Client: The target is a transcriptional repressor from a Chloroflexota bacterium.

Target sequence: METEKGYQKLDGESRRTAERLLRRLREAGHSSTRPRRAVVQVLACAKSCLSPAEILTRGQAFHPPLGLVTVYRTLDVLSDLRLVRKVHLPNGCHSYALAECPHGHHVICQRCHQVTEFEGCDLDLSAMLQRVRKQTGYEVREHRLELFGVCPRCQQAEAHETDFIRRPSSAGKKDGRSQDS

Starting minibinder: HLSEEEIERLEDILYQLFETFFKIALVDDEDEENRLNARFAELRNMLSPKEREVADDFMYELVFRKGFEENMEERFDEWFEMLVEAVEEVNQQ

In silico complex, binder last:
């Protein structure tokens, strides 16, 4: 979806999101320089959370002179305005996603600490949010979702461990496992 | 093991890198921002991959520290010394 200028083209939804974010920045007194605009454009079209290095690489498609320090500064400002959320990963990785969307839905493996991103689906949460509204009376306006579990690789290791432990022992076989005092 | 001359050269690169980082944090002009970012990338490329990773992490943590912008002038030398120590420690491993 590139233009004749070589810039990455935003779809209509992403474009509206980017303009909304830029408006929020201007209202808070932050100029919309082309480097900062590039960072916002990357975040607006992202399907998952992104590290600063990933934002830099993608942002250079919108504004080739974009630099890493500008990425850091822009993320700091957006975080202060609560327009992005930081993802606190156990391995110390730093990732960011828009605070107003299901981006940044992560499942973290409790065994190996691998982080896997998944696209949020508001339909999966609708029943839960209705229940929260019924129970508390709150009009729910935003949510954040971080999940913890066991990744497929670690599940396979657990299955092998469980199968190994549950393997039937020979009822009549004794291999000298008696313990003396 | 780095020679004394290699250590001095590394510290000079780190000083210019850190100074450029601070200038970008304060810049308000787009053309100057672009020029400073290009200078920053040039200096960063003079570091080894491991040195670069440590420096990146250090400056990232600083940007998000409470009081960063308010304390930049006062704390520059202190933070620079911490950066140098962190990067040189990597070379001793």
């Amino acid at each position: 979806m590139e233009t004749e200028k070589g810039y990455q083209k935003l779809d209509g939804e992403s474009r509206r999101t980017a303009e909304r974010l830029l408006r929020r920045l201007r209202e808070a007194g932050h100029s919309s320089t082309r480097p900062r605009r590039a960072v916002v454009q990357v975040l607006a079209c992202a399907k998952s959370c992104l590290s600063p290095a990933e934002i830099l690489t993608r942002g250079q498609a919108f504004h080739p002179p974009l630099g890493l320090v500008t990425v850091y500064r822009t993320l700091d400002v957006l975080s202060d305005l609560r327009l992005v959320r930081k993802v606190h990963l156990p391995n110390g990785c730093h990732s960011y996603a828009l605070a107003e969307c299901p981006h940044g839905h992560h499942v973290i493996c409790q065994r190996c600490h691998q982080v896997t991103e998944f696209e949020g689906c508001d339909l999966d949460l609708s029943a839960m949010l209705q229940r929260v509204r019924k129970q508390t009376g709150y009009e729910v306006r935003e949510h954040r979702l971080e999940l913890f579990g066991v990744c497929p690789r670690c599940q396979q290791a657990e299955a092998h461990e469980t199968d190994f432990i549950r393997r039937p022992s020979s009822a009549g076989k004794k291999d000298g496992r008696s313990q003396d005092s | 093991h780095l020679s004394e001359e290699e250590i001095e050269r590394l510290e000079d690169i780190l000083y210019q890198l850190f100074e450029t980082f601070f200038k970008i944090a304060l810049v308000d002009d787009e053309d100057e921002e672009n020029r400073l970012n290009a200078r920053f990338a040039e200096l960063r490329n003079m570091l080894s991959p491991k040195e670069r990773e440590v420096a990146d992490d250090f400056m990232y943590e600083l940007v998000f520290r409470k009081g960063f912008e308010e304390n930049m002038e006062e704390r520059f030398d202190e933070w620079f010394e911490m950066l140098v120590e962190a990067v040189e420690e990597v070379n001793q491993q």

Consultant: The structures are computed rather than measured, so every effect on binding is a prediction.

Client: What do the binder swaps A25M, A38L and N71A do? A25, in helix 1, hydrogen-bonds through its backbone to target R73, while the other two make no lasting contact.

Consultant: Predicted affinity increases greatly, and this variant becomes the parent, the design that further swaps build on. M25 keeps the backbone bond and lays its side chain against target V69 and R73, while L38 and A71 stay uninvolved. Methionine probably covers surface that alanine cannot reach, though the swaps are not separated here.

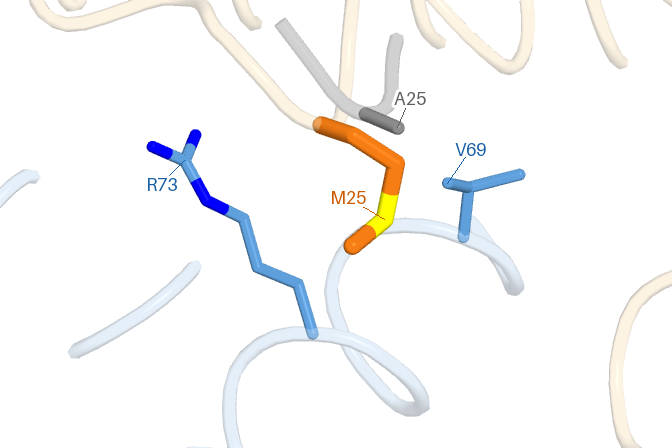
A25M beside target V69 and R73, with the old side chain gray, the new one orange and target residues blue. Throughout, dashed lines are the polar contacts of just the one model drawn; the text follows the consensus of the predictions, so the two can differ.

Client: What about N34D in helix 2? N34 hydrogen-bonds to target H63 and rests against P65.

Consultant: It ranks better and is carried forward. D34 keeps both contacts and also packs against target H63, although binder V27 and E33 lose their links to target R36. Aspartate adds negative charge with little change in shape, which may suit a patch containing target R34.

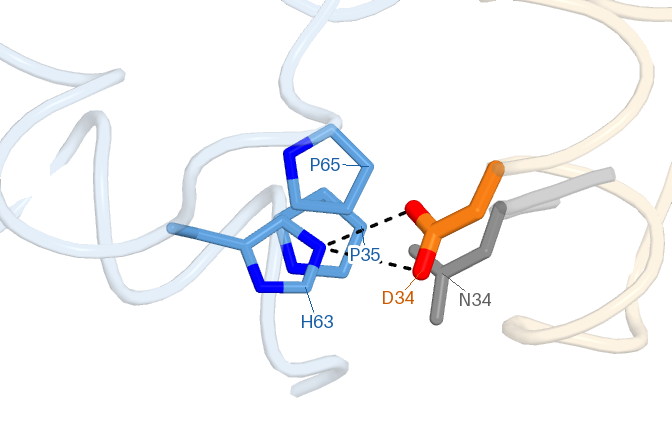
N34D with target P35, H63 and P65.

Client: How do F40I, R44W and F64N fare together? F40 sits against target V69, R44 grazes L68, and F64, in helix 3, covers L75 and D76.

Consultant: This is a far poorer predicted binder, so the parent stays. The variant cannot be placed reliably on the target, leaving no new contacts to interpret. Removing both phenylalanines may cost nonpolar packing, but the bulky tryptophan could also contribute.

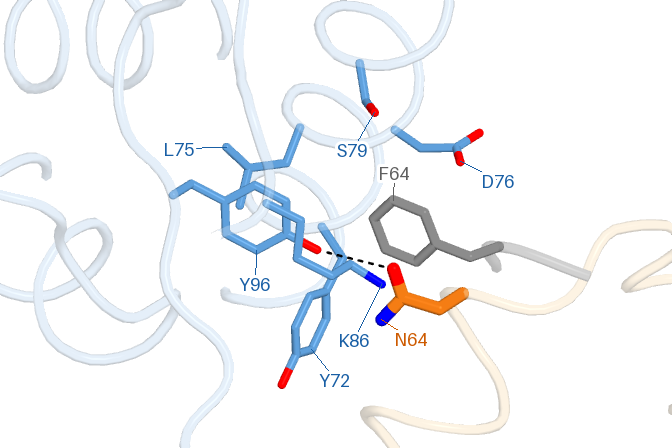
F64N with nearby target residues, including L75, D76 and Y96.

Client: And M25A, D31N and R44W? M25 lies on target V69 and R73, D31 forms a salt bridge with target R34, and R44 only brushes L68.

Consultant: The variant ranks worse and is set aside. A25 retains only the backbone bond, and neither N31 nor W44 holds a contact. Binder V63 and F64 also lose packing, although the links to target R36 return. The result fits a useful role for methionine, but the lost charge and added tryptophan are alternative explanations.

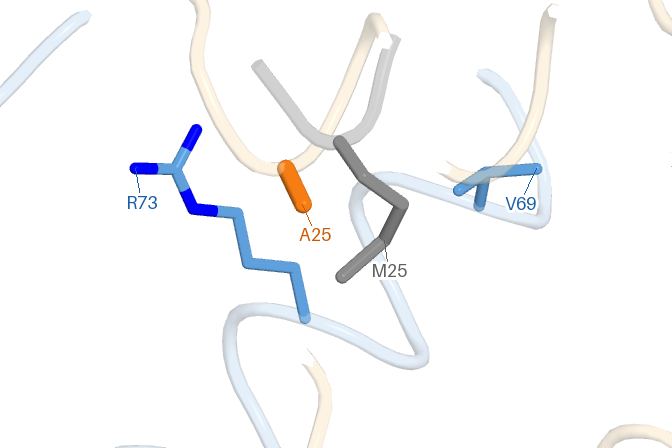
M25A next to target V69 and R73.

Client: What happens with A41N, D57E and F64M? Of the old residues, only F64 engages the target consistently, at L75 and D76.

Consultant: The combination is predicted to bind better, and all three swaps enter the parent. N41 hydrogen-bonds to the backbone of target L66, E57 bonds to and rests against target H94, and M64 lies on target Y72 and D76. Elsewhere, binder D34 gains a salt bridge to target R34, L38 meets target P65, and D56 meets target L68. Longer polar side chains plausibly reach new partners, though no single swap can take the credit.

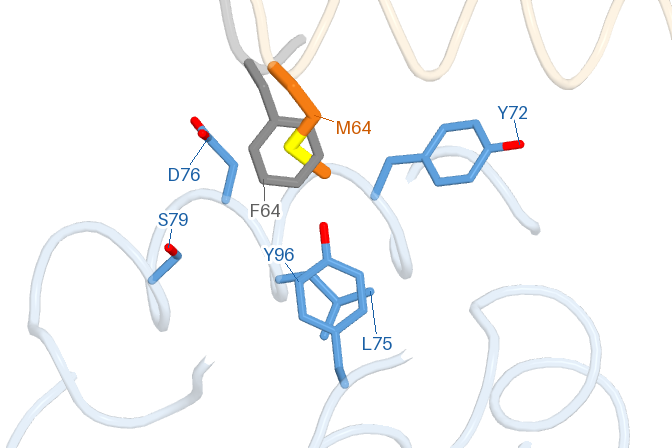
F64M among target residues including Y72, L75 and D76.

Client: What of L10A, Q16E and E81Q? None of these binder positions has a stable contact with the target.

Consultant: Predicted affinity is essentially unchanged, and the parent is retained. The replacements find no partners either, which probably explains why these changes in size and charge matter so little.

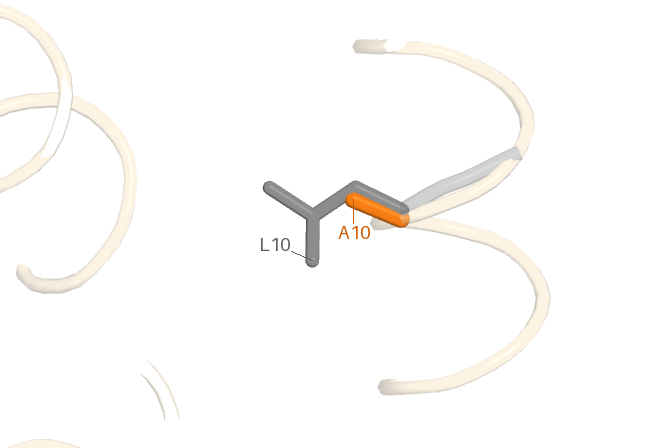
L10A, with no target residue near enough to be drawn.

Client: How about M59L, A86L and Q92N? M59 skims target Y72, and the other two, in helix 4, have no regular partner on the target.

Consultant: These swaps are predicted to be tolerated, but bring no gain and are not kept. L59 has the same glancing contact with target Y72, and the other two remain uninvolved, so the interface seems to ask little of these positions.

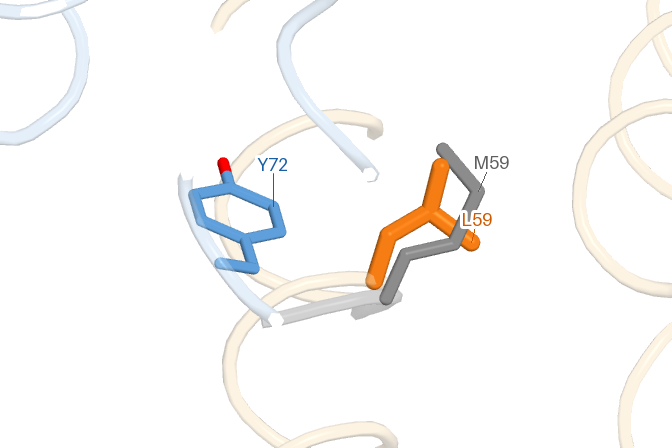
M59L near target Y72.

Client: What does D56K do? In helix 3, D56 leans on target L68 and hydrogen-bonds through its backbone to Y72.

Consultant: Predicted affinity decreases, so D56 stays. Lysine still meets target L68, but the bond to Y72 disappears. Binder D34 also loses its salt bridge, and L38 leaves target P65. A longer, oppositely charged side chain may shift how the binder sits, with effects reaching helix 2.

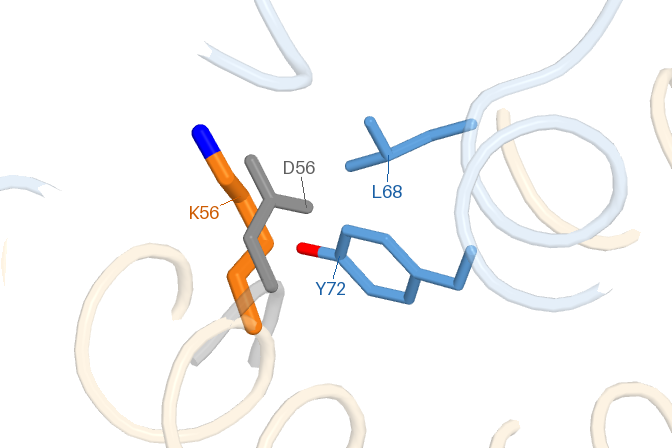
D56K with target L68 and Y72.

Client: And V27T, in the loop after helix 1? V27 makes only slight contact with target R73.

Consultant: It ranks about level with the parent, which keeps valine. T27 forms a backbone hydrogen bond to target R73, and binder E30 gains contact with target P35. The contacts alone do not explain why these additions bring no predicted benefit.

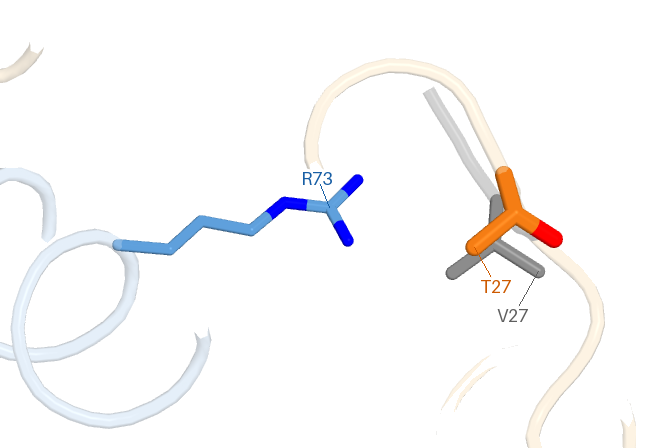
V27T beside target R73.

Client: What follows from L38Y, N41S and D56F? L38 rests on target P65, N41 bonds to the backbone of target L66, and D56 engages target L68 and Y72.

Consultant: The result is a poorer predicted binder and is dropped. Y38 and S41 lose hold of their partners, while F56 keeps only target L68. Binder E30 and D34 each lose a link to target R34, although D28 gains a salt bridge to target R73. Serine may be too short and the rings awkward to fit. As with lysine, replacing D56 coincides with losing the bond to target Y72.

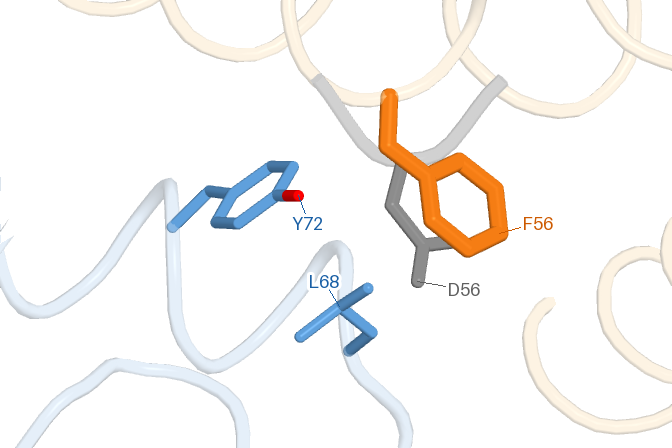
D56F alongside target L68 and Y72.

Client: Suppose helix 2 takes E33K, D34E and L38M. E33 touches target P35 and hydrogen-bonds to T70, D34 engages target R34, H63 and P65, and L38 also meets that proline.

Consultant: That is predicted to be severely damaging, and the parent stands. No trustworthy bound arrangement emerges, so any reason is tentative. Lysine may be repelled by the nearby target arginines, and glutamate may be too long for the site that D34 occupies.

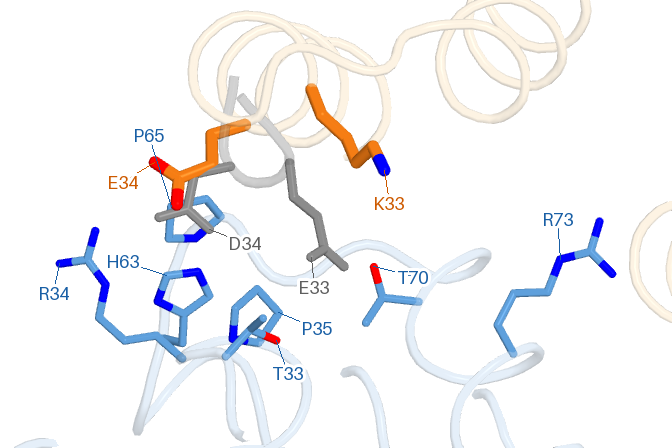
D34E and E33K with target residues including R34, P35, H63 and T70.

Client: What about E33T, E57N and Y60F? E33 bonds to target T70 and E57 to target H94. Y60 nestles among target P52, Y72, H94 and Y96, hydrogen-bonding to Y96.

Consultant: This variant ranks far worse and is not adopted. The new threonine scarcely reaches target T70, and N57 has no stable partner. F60 packs among target P52, Y72, L75 and Y96, but lacks the hydroxyl needed for the bond. Losing polar links on both helices at once is a likely cause, though their shares are unknown.

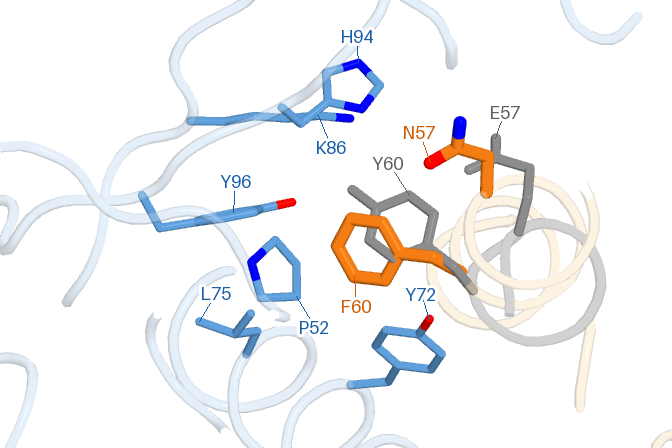
Y60F and E57N with target residues including P52, Y72, H94 and Y96.

Client: How do E30W, F40W and V63R compare with the parent? E30 lies against target T33 and R34, holding that arginine by a salt bridge and a bond to its backbone. F40 touches target V69, and V63 touches target Y72.

Consultant: Predicted affinity decreases sharply, so none is kept. W30 retains only target T33, and W40 moves from V69 to target L56 and L68. R63 keeps its packing and adds a salt bridge to target D76, but binder D31 and D34 lose theirs to target R34. Breaking up the acidic cluster around that arginine probably outweighs the new pairing.

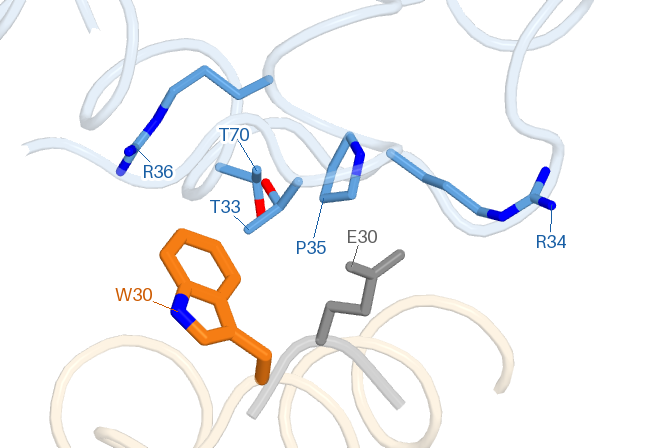
E30W with target residues including T33, R34 and P35.

Client: And I24V? In helix 1, I24 contacts target V69 and bonds through its backbone to R73.

Consultant: The swap is predicted to be tolerated, with no advantage, so the parent keeps isoleucine. Valine preserves both contacts, suggesting that a slightly smaller branched, nonpolar side chain is enough here.

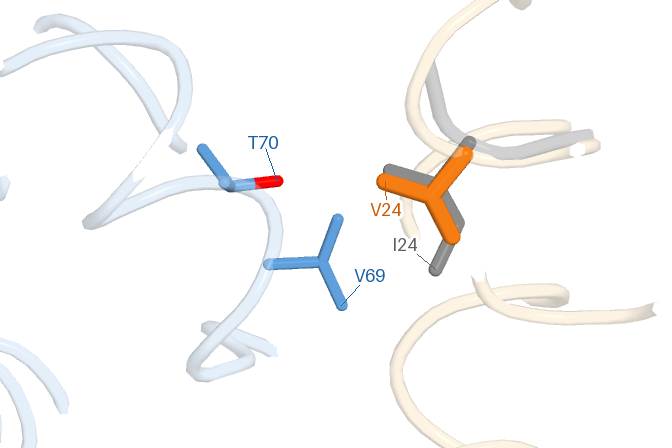
I24V near target V69 and T70.

Client: What does E30L do alone? It replaces the glutamate that touches target T33 and grips both the side chain and backbone of R34.

Consultant: It is predicted to bind far worse, and E30 stays. Leucine meets only target T33, and binder E57 also loses its packing against target H94. This variant isolates position 30. The likely need is the carboxylate, since neither leucine nor tryptophan can pair with arginine's charge or accept the hydrogen bond from its backbone.

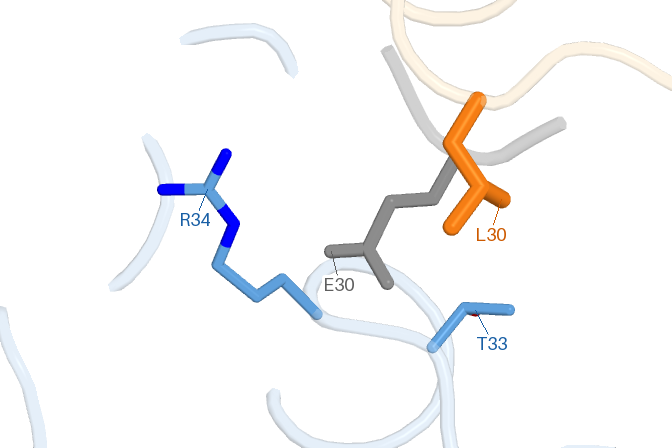
E30L beside target T33 and R34.

Client: What if E30L comes with E33Q and N37A? E30 holds target R34, E33 contacts target P35 and T70, and N37 lies along target L66 and G67 while hydrogen-bonding to T70.

Consultant: This too is a much poorer predicted binder than the parent, which remains in place. L30 keeps only target T33, Q33 grazes target R73, and A37 hardly reaches target P65 and G67. The bonds to target T70 vanish, as do the salt bridges to R34. Because E30L alone is so costly, the effect of the other swaps is uncertain.

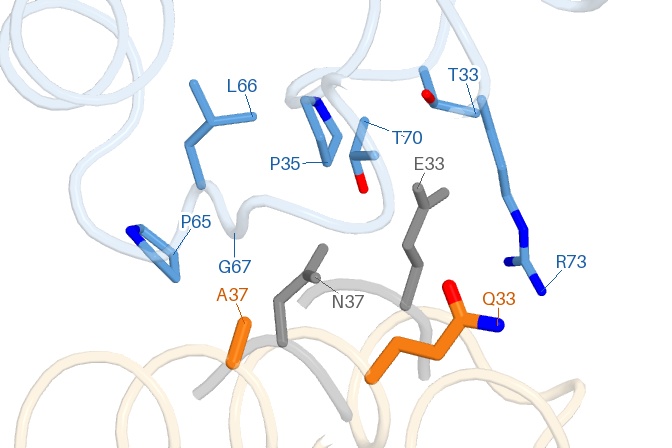
N37A and E33Q with target residues including P35, G67, T70 and R73.

Client: How about F21L, F40I and Y60M? Both phenylalanines press on target V69, while Y60 sits among target P52, Y72, H94 and Y96.

Consultant: Together they are predicted to be highly damaging and are discarded. L21 and I40 only skim target V69, and M60 shifts to target L68, V69 and Y72, without the bond to Y96. Binder M25, D56 and E57 lose contacts too. The smaller side chains probably cannot fill the space the rings occupy, though no one ring is singled out.

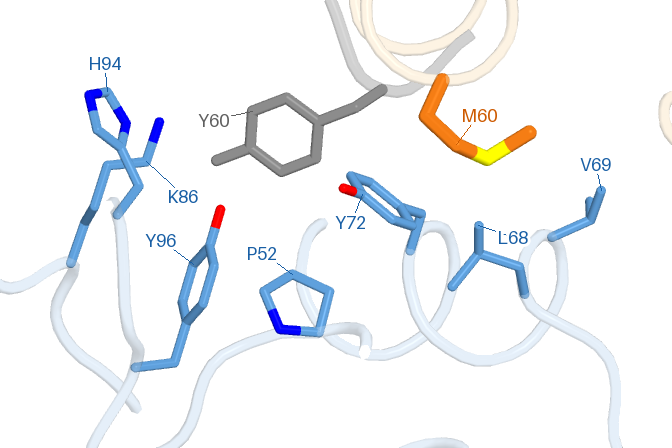
Y60M with target residues including L68, V69, Y72 and Y96.

Client: Which design is best overall?

Consultant: It is the parent carrying A25M, N34D, A38L, A41N, D57E, F64M and N71A. It ranks far better than the starting design, and its interface is predicted with confidence.

Final sequence: HLSEEEIERLEDILYQLFETFFKIMLVDDEDEEDRLNLRFNELRNMLSPKEREVADEFMYELVMRKGFEEAMEERFDEWFEMLVEAVEEVNQQ

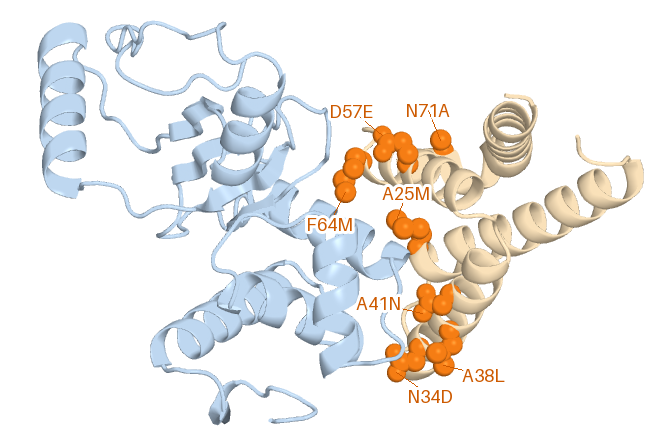
The whole final complex, with the target pale blue, the binder pale orange and side chains that differ from the start as orange spheres.

Client: So what does this target want from a binder?

Consultant: The predictions favor acidic side chains on helix 2 around target R34. Binder E30 has the clearest support, aspartate is preferred to asparagine at 34, and D31 joins the cluster. Nearby, they favor polar groups long enough to hydrogen-bond, with E33 and N37 reaching target T70 and N41 reaching the backbone of target L66, while nonpolar L38 rests on target P65.

Around target V69, they favor nonpolar bulk from binder F21, M25 and F40, with isoleucine or valine at 24. On helix 3, they favor D56 against target L68 and Y72, E57 reaching target H94, and Y60 offering its ring and hydroxyl to target Y96, with V63 and M64 covering target Y72. Many of these preferences come from combined swaps and are less certain individually.

The predictions argue against leucine or similar nonpolar residues at binder position 30, lysine at 56, and combinations that put positive charge at 33, shorten the hydrogen-bonding side chains or strip away the aromatic rings.